Supplementary note: side-chain chemistry at a helical surface of Syntrophus phosphate acetyltransferase, explored through a two-helix minibinder

The site considered here poses a mixed chemical problem. Two target helices and a short loop present greasy side chains (Ile78, Leu82, Leu83, Val106, Met107) next to polar or charged ones (Ser79, Glu80, His99, His102, Thr103), so a binder must bury the first group without stranding the second. The target is phosphate acetyltransferase from Syntrophus, possibly a single domain of it. The structures were modelled, and each effect on binding was a computational call, drawn from how a structure prediction model scored the interface; nothing was measured.

The target sequence was: MLYSRYIENKGNVWCMISARGEVRHSLHPGFGLVAKTSFCGISYMRIRDIQEIIEAQLLCGDDCLDHEVKDCFACDLISEMLLHLKPGSLLVTSLLNAHVVHTAHVMDASGVVFAGGKKPNETIIVNAQQNGIPILSTSLLIYECCGRLFIKGVHQEDLNLVSGD

The starting binder, a 76-residue minibinder, was: QDILDELKKAIRRLAERSKEFEKVIDSYIDLFIDERMADPDLSDEEKEELRKELKREGKRLAAELIKERRARRRQQ

Backbone model:
Amino acid sequence: MLYSRYIENKGNVWCMISARGEVRHSLHPGFGLVAKTSFCGISYMRIRDIQEIIEAQLLCGDDCLDHEVKDCFACDLISEMLLHLKPGSLLVTSLLNAHVVHTAHVMDASGVVFAGGKKPNETIIVNAQQNGIPILSTSLLIYECCGRLFIKGVHQEDLNLVSGD
Amino acid sequence: QDILDELKKAIRRLAERSKEFEKVIDSYIDLFIDERMADPDLSDEEKEELRKELKREGKRLAAELIKERRARRRQQ
């Protein structure tokens, strides 16, 4: 892994850039929950945590509530989902299309959030149940969902490594 | 050009991960192309020409990957 920008110790630190000592400015008080970004086996986000953070209704996938969510990907285009959706990523979208759930399943997404008050029809929900993909719906718009999740550390892992934190 | 490269990448990712690749690939190709034809900077003629090229090349890659997947299954 990116071991050369190694975080020290306690696993709750911006240690990936702390080799410089000035890392403090890259962590605002609003980012107090950065345990995920300094993750050394401390904790990880689960679907149940996502549900609370974005005030979502779980439409199916009760048995997936303890599954890990590694990061988040927000997108309204199937083409972009095919290119960028990663295993363990939470998909946030306002696109109501049957291909959304199939794409999420094929790419091993951790779940799908329909934002903006969008609710998929029963056929989509049944398909997701059969494939073991949890489906969430929230009245929050995509930007608010992404903002809340990002602040809680639910974001692309490469983002933490490339930007120097 | 970049759109064609992205289409090929999407097709390869789908082929790598989907057990239903042969069944679904045509609909995904059409969907990918339809999404990219929403670009307002292209004329109707440019869009039609690009659509034809993308569909031709996408189906060509899909057929190649289907042959490879069938051959791999026969070796197993």
């Amino acid at each position: 892994m990116l071991y050369s920008r190694y975080i020290e110790n306690k696993g709750n630190v911006w240690c990936m850039i702390s080799a410089r000592g000035e890392v403090r400015h890259s962590l605002h008080p609003g980012f107090g929950l950065v345990a995920k970004t300094s993750f050394c086996g401390i904790s990880y986000m689960r679907i149940r945590d996502i549900q609370e953070i974005i005030e979502a209704q779980l439409l199916c996938g009760d048995d997936c509530l303890d599954h890990e969510v590694k990061d988040c990907f927000a997108c309204d285009l199937i083409s972009e989902m095919l290119l960028h959706l990663k295993p363990g990523s939470l998909l946030v979208t306002s696109l109501l299309n049957a291909h959304v759930v199939h794409t999420a399943h094929v790419m091993d997404a951790s779940g799908v959030v329909f934002a903006g008050g969008k609710k998929p029809n029963e056929t989509i929900i049944v398909n997701a149940q059969q494939n073991g993909i949890p489906i969430l719906s929230t009245s929050l718009l995509i930007y608010e969902c992404c903002g809340r999740l990002f602040i809680k550390g639910v974001h692309q892992e490469d983002l933490n490594l490339v930007s120097g934190d | 050009q970049d759109i064609l490269d992205e289409l090929k990448k999407a097709i390869r990712r789908l082929a790598e991960r989907s057990k239903e690749f042969e069944k679904v690939i045509d609909s995904y190709i059409d969907l990918f192309i339809d999404e990219r034809m929403a670009d307002p900077d292209l004329s109707d003629e440019e869009k039609e020409e690009l659509r034809k090229e993308l569909k031709r090349e996408g189906k060509r890659l899909a057929a190649e990957l289907i042959k490879e997947r069938r051959a791999r299954r026969r070796q197993q």

In the starting model, two binder helices lay on the site. Helix 1 placed Glu6, Lys9, Ala10, Arg13 and Arg17 along the target's Leu82, Leu83, Val106 and Met107. Helix 2 placed Val24, Ser27, Tyr28, Leu31, Phe32, Glu35 and Arg36 along the stretch from Leu77 to Glu80 and beside His99, His102 and Thr103. Each design below altered the running best, which at the outset was this binder.

The first design combined Arg17Leu on helix 1 with Glu35Pro on helix 2. Arg17 had packed on the target's Val106 and Met107, hydrogen-bonded to the backbone of Val106 and formed a salt bridge with Asp108. Glu35 had packed on Leu77 and Ile78 and hydrogen-bonded to Ser79 and to the backbone of Ile78 and Ser79. Together, Arg17Leu and Glu35Pro in the binder were expected to lower affinity for the target, and by a wide margin, so the starting binder was retained. The model found no reliable placement for the variant. Proline fits poorly within a helix, which may have contributed.

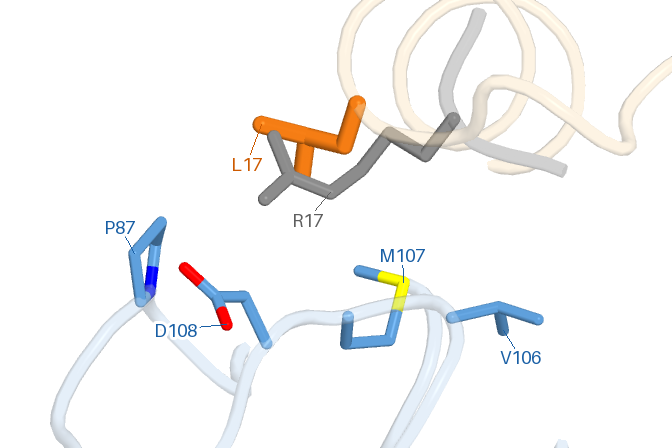
Close-up of Arg17Leu with the target's Pro87, Val106, Met107 and Asp108; the old side chain is gray, the new one orange and the target's residues blue. These views use one predicted model apiece and draw its polar contacts as dashes; the text follows the consensus of the predictions, so the two can differ.

The second design carried Tyr28Phe and Glu35Asp, both on helix 2. Tyr28 had packed on the target's Ile78, Leu82, His99 and His102 and hydrogen-bonded to His102 and Thr103; Glu35 had the contacts described above. Seemingly, the variant's predicted affinity for the target, compared with that of the running best, was far lower, and the design was dropped. Phe28 still packed on Leu82, His102, Thr103 and Val106 but made no hydrogen bonds, while Asp35 kept those of Glu35. The missing tyrosine hydroxyl is a plausible cause, though the shorter acid cannot be excluded.

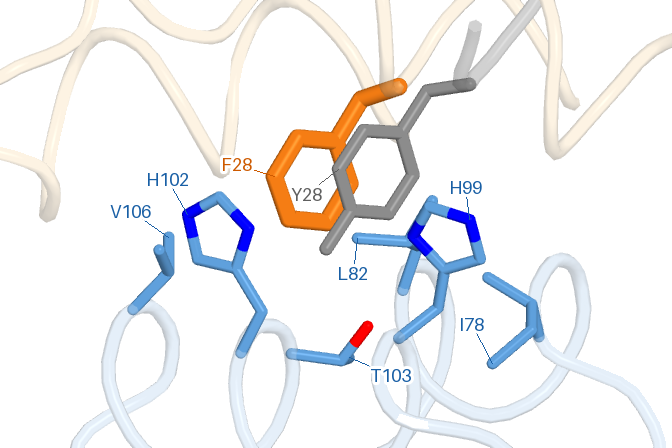
Close-up of Tyr28Phe with the target's Ile78, Leu82, His99, His102, Thr103 and Val106.

The third design changed two neighbors on helix 1, Glu6Thr and Lys9Glu. Both old side chains had packed on the target's Leu83, and Glu6 had also sat near the like-charged Glu80. Mutant: Glu6Thr with Lys9Glu; predicted classification: affinity-neutral. The running best therefore stayed as it was. Thr6 and Glu9 both still packed on Leu83, and this shared contact may be why the exchange of charge and polarity mattered little.

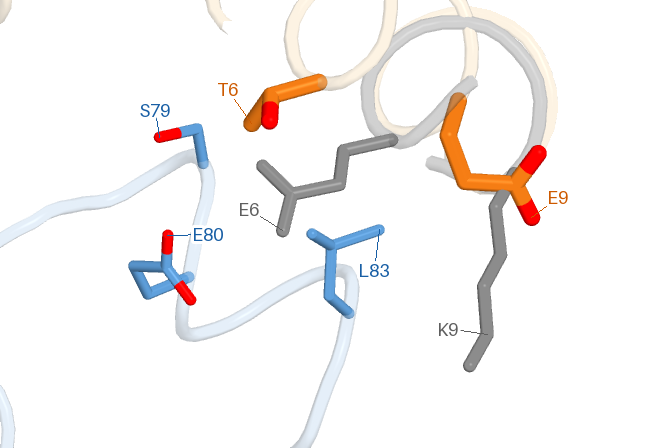
Close-up of Glu6Thr and Lys9Glu with the target's Ser79, Glu80 and Leu83.

The fourth design took Arg13Val, Leu14Ile and Arg17Trp on helix 1 and Phe32His on helix 2. Arg13 had hydrogen-bonded to the backbone of the target's Leu82 and Leu85 while packing on Leu83 and Met107. Leu14 had made only marginal contact, Arg17 had reached Val106, Met107 and Asp108, and Phe32 had packed on Ser79. Given these four mutations, the model would expect binding that was severely diminished, and they were not kept. No dependable pose emerged. Valine cannot replace arginine's hydrogen bonds at position 13, but four simultaneous changes leave the cause open.

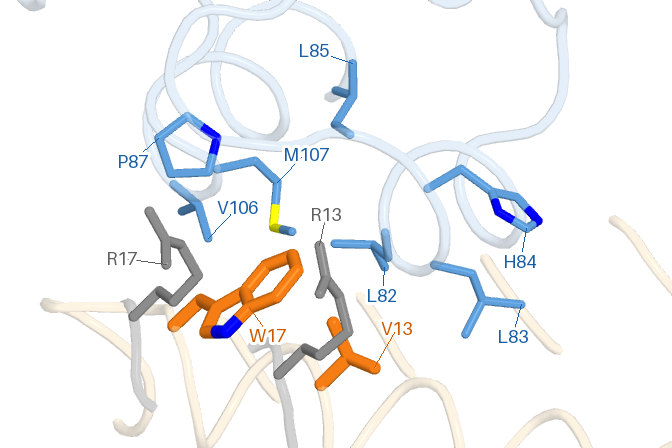
Close-up of Arg17Trp and Arg13Val with the target's Leu82, Leu83, His84, Leu85, Pro87, Val106 and Met107.

The fifth design paired Leu31Ile on helix 2 with Pro40Glu in the loop beyond it. Leu31 had packed on the target's Ile78 and His99, whereas Pro40 had no lasting contact with the target. With Leu31Ile and Pro40Glu made, the binder was predicted to bind the target better, and this variant became the running best. Ile31 kept both contacts of Leu31, Glu40 touched nothing steadily, and Phe32 added packing on Leu83. These small differences do not fully explain the gain, nor do they show which mutation produced it.

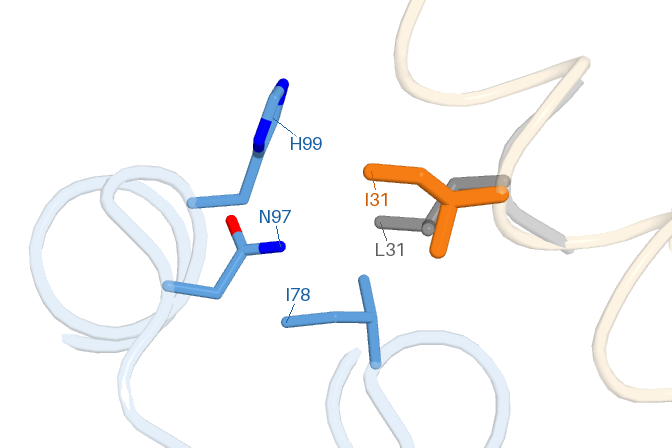
Close-up of Leu31Ile with the target's Ile78, Asn97 and His99.

The sixth design, built on that new background, carried Arg13Asp, Arg17Leu, Glu35Asp and Arg36Lys. Arg13 and Arg17 had held the backbone of Leu82, Leu85 and Val106, with Arg17 also paired to Asp108. Glu35 had bonded around Ile78 and Ser79, and Arg36 had formed a salt bridge with the target's Glu80. Annotation for the binder: this set was predicted to make it bind the target far worse, and the running best stood. Lys36 kept the salt bridge, Asp35 kept its hydrogen bonds and Leu17 packed on Pro87 and Met107, but Asp13 had no steady contact. The loss of arginine's reach at position 13 is the clearest candidate.

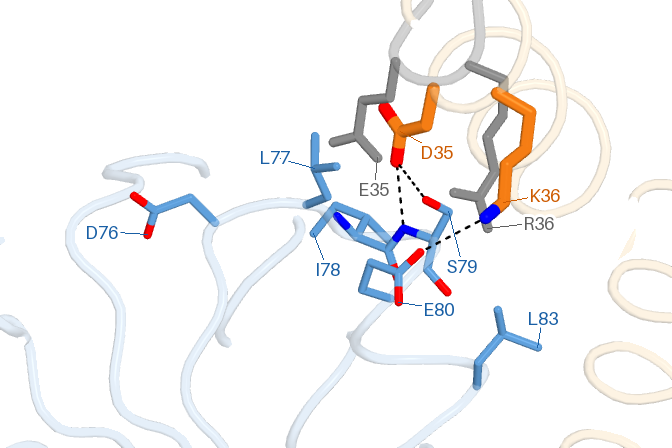
Close-up of Glu35Asp and Arg36Lys with the target's Asp76, Leu77, Ile78, Ser79, Glu80 and Leu83.

The seventh design joined Arg13Asp with Ser27Thr, Phe32Ile and Arg36Val. In the running best, Arg13 bonded to the backbone of Leu82 and Leu85, Ser27 hydrogen-bonded to the target's His99, Phe32 packed on Ser79 and Leu83, and Arg36 paired with Glu80. The four mutations in the binder were expected to lower affinity for the target strongly, and none was carried forward. The variant had no trustworthy pose. Two positive charges had been removed from the interface, one of them opposite an acid, which may have been costly.

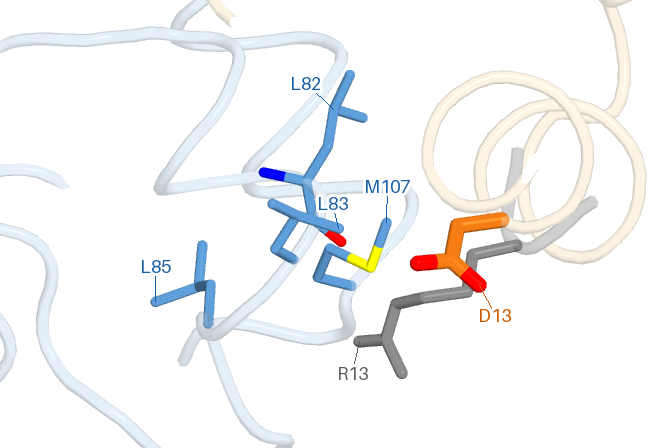
Close-up of Arg13Asp, the variant laid onto the earlier design's pose, with the target's Leu82, Leu83, Leu85 and Met107.

The eighth design held Arg17Met and Phe32Gln. Arg17 packed on the target's Val106 and Met107 and paired with Asp108; Phe32 lay on Ser79 and Leu83. Seemingly, the variant's predicted affinity for the target, compared with that of the running best, was much lower, so the latter remained. The modelled complex was too uncertain to yield new contacts. Replacing an aromatic ring with a polar amide beside Leu83 may have hurt, but the two mutations were not separated.

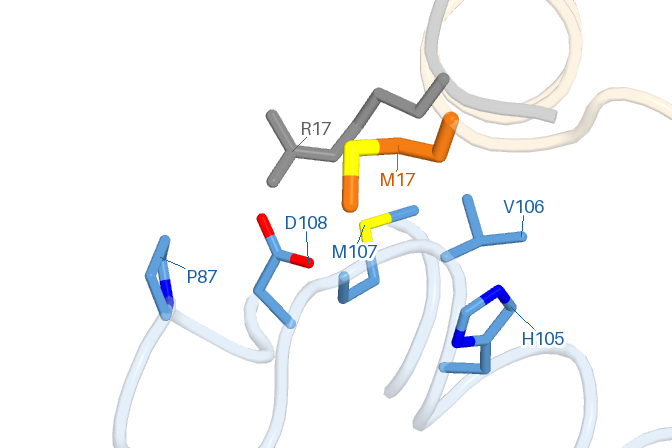
Close-up of Arg17Met, the variant laid onto the earlier design's pose, with the target's Pro87, His105, Val106, Met107 and Asp108.

The ninth design brought Glu6Leu, Arg17His, Ile31Lys and Glu35Gly. Glu6 packed on the target's Leu83, Arg17 served Val106, Met107 and Asp108, Ile31 packed on Ile78 and His99, and Glu35 bonded around Ile78 and Ser79. Mutant: Glu6Leu, Arg17His, Ile31Lys, Glu35Gly; predicted classification: strongly affinity-reducing. The running best was unchanged. No new contacts could be assigned with confidence. Glycine has no side chain with which to replace glutamate's hydrogen bonds, one likely loss among several.

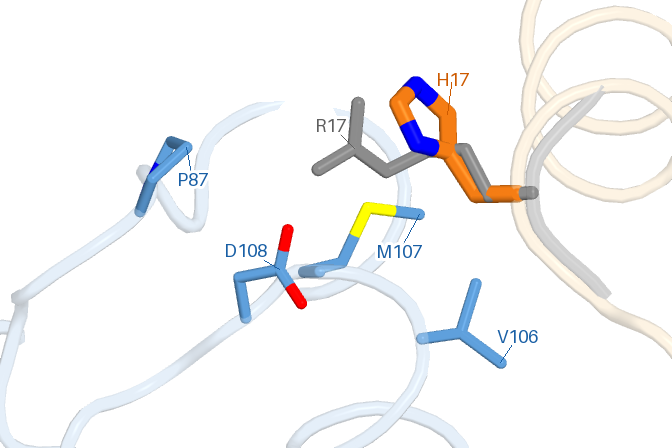
Close-up of Arg17His, the variant laid onto the earlier design's pose, with the target's Pro87, Val106, Met107 and Asp108.

The tenth design combined Leu14Trp on helix 1 with Ile31His on helix 2. Leu14 only grazed the target's Leu82, His102 and Val106, while Ile31 packed on Ile78 and His99. Given Leu14Trp and Ile31His, the model would expect binding that was greatly diminished, and both were discarded. The pose was unreliable. Histidine is more polar than isoleucine and may suit Ile78 less well, although the bulk of Trp14 could equally be responsible.

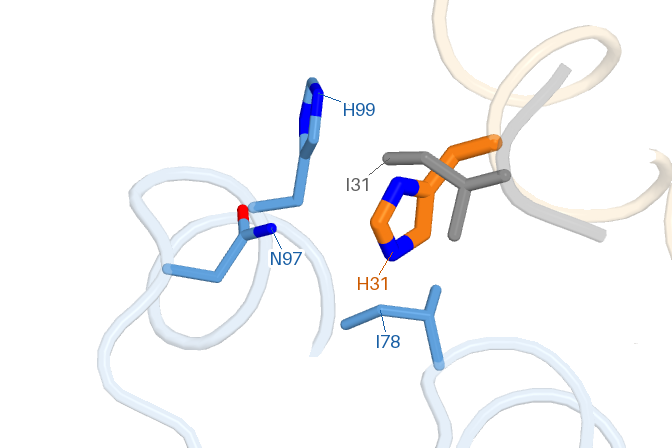
Close-up of Ile31His with the target's Ile78, Asn97 and His99.

The eleventh design contained Leu14Trp, Tyr28Thr, Ile31Ser and Glu35Val. Leu14 was a marginal contact; Tyr28 packed on the target's Ile78, Leu82, His99 and His102 and hydrogen-bonded to His102 and Thr103; Ile31 covered Ile78 and His99; Glu35 bonded around Ser79. With these mutations made, the binder was predicted to bind the target far worse, leaving the running best in place. The interface could not be placed with any certainty. Threonine is much smaller than tyrosine and has no ring to cover the same surface, a probable part of the loss.

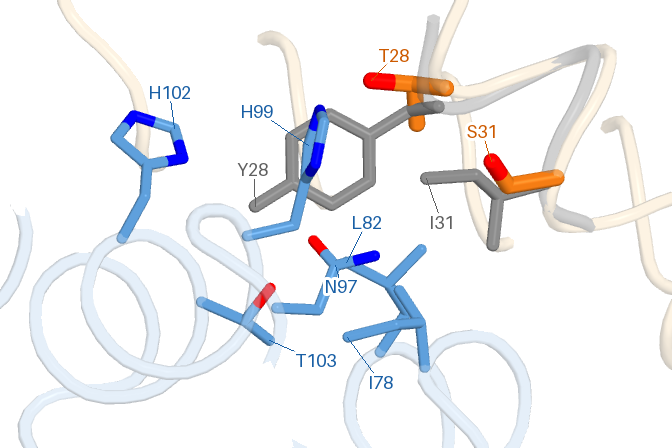
Close-up of Tyr28Thr and Ile31Ser, the variant laid onto the earlier design's pose, with the target's Ile78, Leu82, Asn97, His99, His102 and Thr103.

The twelfth design had Arg17Lys, Tyr28Asn, Ile31Met and Glu35Leu. The old residues were the salt-bridge partner of the target's Asp108, the aromatic contact with His99 and His102, the greasy contact with Ile78, and the acid bonded to Ser79. Annotation for the binder: the four mutations were predicted to make it bind the target far worse, and it was set aside. No secure arrangement was found. Leucine cannot form the side-chain hydrogen bonds that glutamate made, but the other changes may have contributed as much.

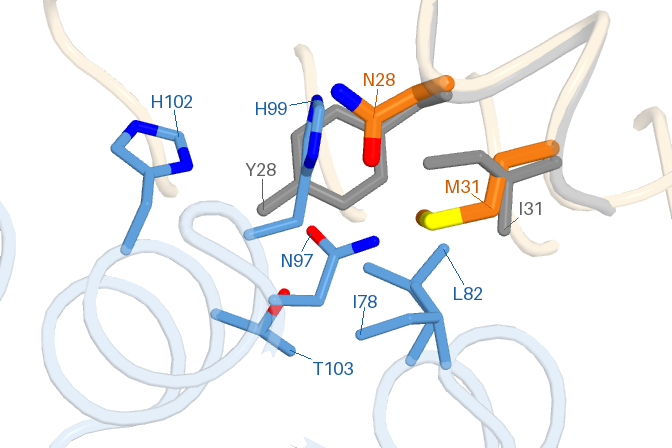
Close-up of Tyr28Asn and Ile31Met, the variant laid onto the earlier design's pose, with the target's Ile78, Leu82, Asn97, His99, His102 and Thr103.

The thirteenth design included Glu20Ala in the loop and Val24Ile, Ile31Phe and Glu35Asp on helix 2. Glu20 made slight contact with the target's His102, Val24 packed on His102, Ile31 packed on Ile78 and His99, and Glu35 bonded around Ile78 and Ser79. This combination in the binder was expected to lower affinity for the target heavily, so the running best held. Phe31 kept His99 but lost Ile78, Ile24 made only light contact, and the unmutated Arg17 lost its contacts with Val106 and Asp108. The larger phenylalanine may have disturbed the fit.

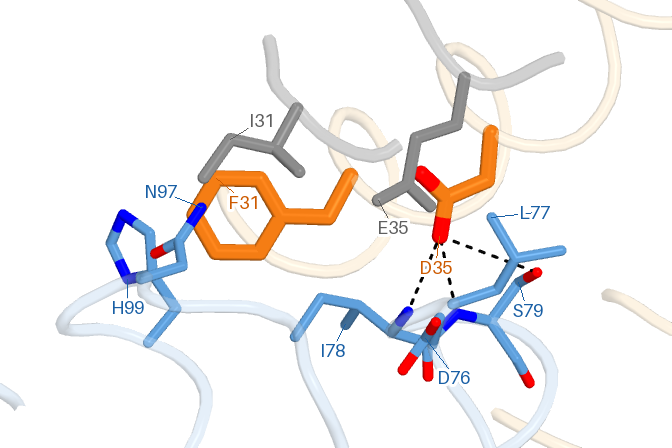
Close-up of Glu35Asp and Ile31Phe with the target's Asp76, Leu77, Ile78, Ser79, Asn97 and His99.

The fourteenth design changed Lys9Ile, Glu16Arg and Arg17Leu on helix 1 and Arg36Lys on helix 2. Lys9 packed on the target's Leu83, Glu16 had no steady contact, Arg17 engaged Val106, Met107 and Asp108, and Arg36 paired with Glu80. Seemingly, the variant's predicted affinity for the target, compared with that of the running best, was about the same, and the running best was not replaced. Ile9 still packed on Leu83 and Lys36 still paired with Glu80. Leu17 gave up the salt bridge but packed on Pro87 and Met107, a greasy match that may have offset the loss.

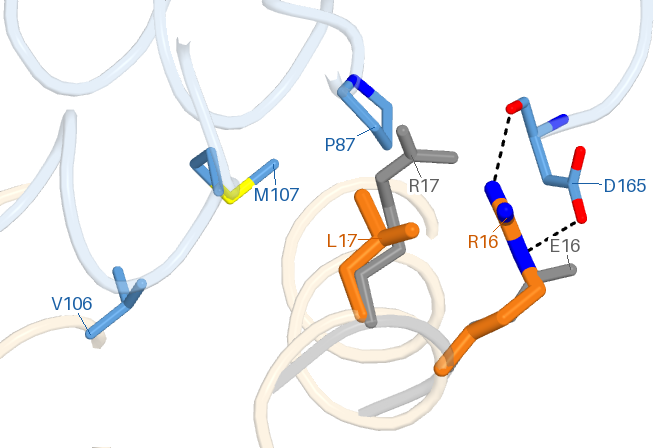
Close-up of Arg17Leu and Glu16Arg, the old binder laid onto the new pose, with the target's Pro87, Val106, Met107 and Asp165.

The fifteenth design carried Glu6Leu, Val24Ile, Ser27Ala and Arg36His. Glu6 packed on the target's Leu83, Val24 on His102, Ser27 hydrogen-bonded to His99, and Arg36 paired with Glu80. Mutant: Glu6Leu, Val24Ile, Ser27Ala, Arg36His; predicted classification: strongly affinity-reducing. It was not adopted. Leu6 and Ile24 kept their predecessors' packing, Ala27 touched nothing steadily, and His36 made only slight contact with Ser79. Loss of the charge pair with Glu80 is a reasonable suspect.

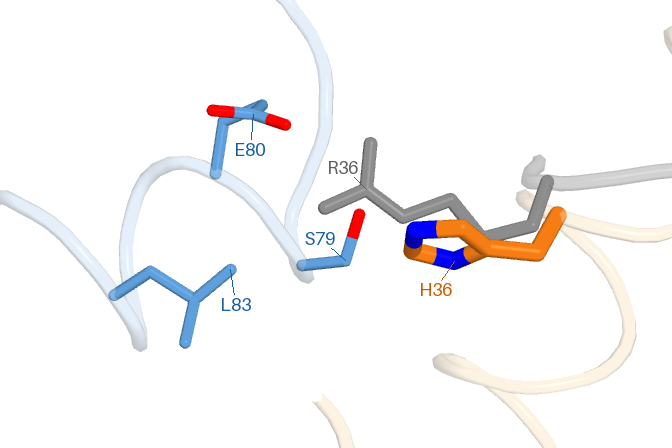
Close-up of Arg36His with the target's Ser79, Glu80 and Leu83.

The sixteenth design joined Glu6Asp, Leu14Met and Arg17Leu on helix 1 with Val24Ile on helix 2. Glu6 packed on the target's Leu83, Leu14 made marginal contact, Arg17 held Val106, Met107 and Asp108, and Val24 packed on His102. Given these mutations, the model would expect binding that was improved, and the variant became the running best. Asp6 kept Leu83, Met14 packed on Leu82, Leu17 packed on Pro87 and Met107, and Ile24 reached Val106 as well as His102. Fuller greasy contact may explain the gain, but no single mutation can be credited.

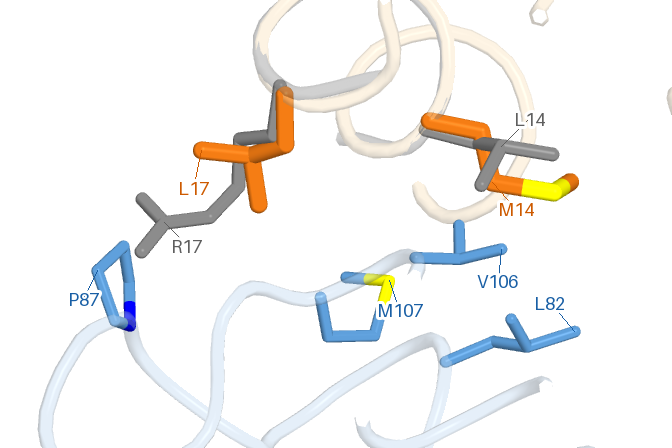
Close-up of Arg17Leu and Leu14Met, the old binder laid onto the new pose, with the target's Leu82, Pro87, Val106 and Met107.

The seventeenth design placed Arg13Glu and Phe32Gly on this newest background. Arg13 hydrogen-bonded to the backbone of the target's Leu82, Leu83 and Leu85 and packed on Leu83 and Met107; Phe32 packed on Ser79 and Leu83. With both mutations made, the binder was predicted to bind the target far worse, and the running best was preserved. No credible pose resulted. The reversed charge at position 13 and the lost ring at position 32 are both plausible causes.

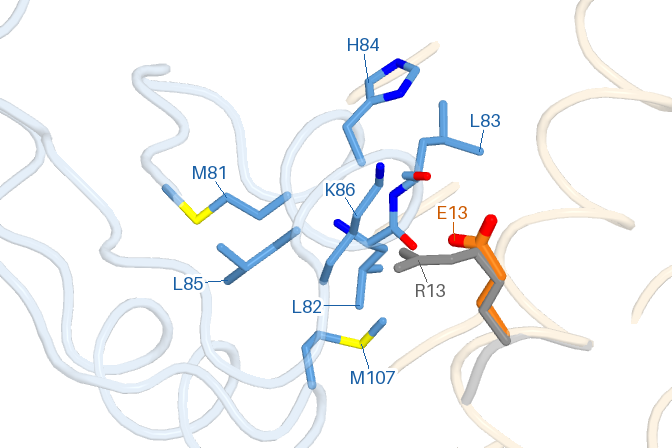
Close-up of Arg13Glu, the variant laid onto the earlier design's pose, with the target's Met81, Leu82, Leu83, His84, Leu85, Lys86 and Met107.

The best design overall was thus the sixteenth, which differed from the starting binder by Glu6Asp, Leu14Met, Arg17Leu, Val24Ile, Leu31Ile and Pro40Glu. Its sequence was: QDILDDLKKAIRRMAELSKEFEKIIDSYIDIFIDERMADEDLSDEEKEELRKELKREGKRLAAELIKERRARRRQQ

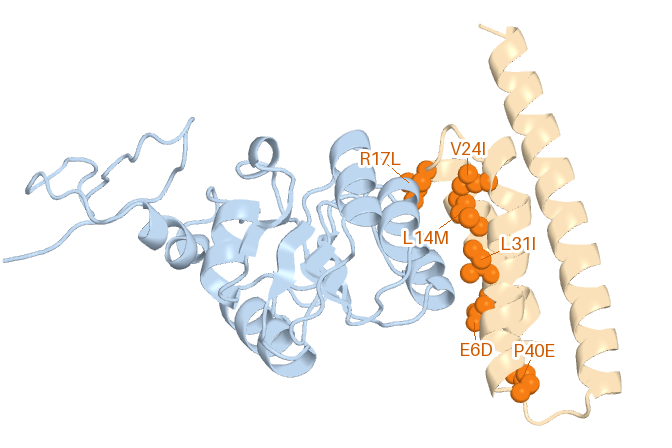
The whole final complex, with the target pale blue, the binder pale orange and the side chains that differ from the start shown as orange spheres.

Taken together, the predictions favor a binder that keeps arginine at position 13, where it serves the backbone of the target's Leu82, Leu83 and Leu85; valine, aspartate and glutamate all appeared there in much weaker designs. They favor tyrosine at 28, which combines an aromatic face with hydrogen bonds to His102 and Thr103, and glutamate at 35 beside Ile78 and Ser79. Even the conservative replacements, phenylalanine at 28 and aspartate at 35, occurred only in designs that fell far behind. Phenylalanine at 32 also seems worth keeping, and position 36 calls for a positive charge facing Glu80, with lysine tolerated in one design. Position 31 suits isoleucine against Ile78 and His99, rather than polar, charged or larger side chains. Greasy residues at 14, 17 and 24 can extend the contact with Leu82, Pro87, Met107 and Val106, though leucine at 17 succeeded only in some combinations, and tryptophan or isoleucine at 14 only accompanied losses. Positions 6 and 9, both against Leu83, were more permissive. Because nearly every design changed several residues at once, these preferences remain inferences, strongest where different replacements at one position shared the same predicted fate.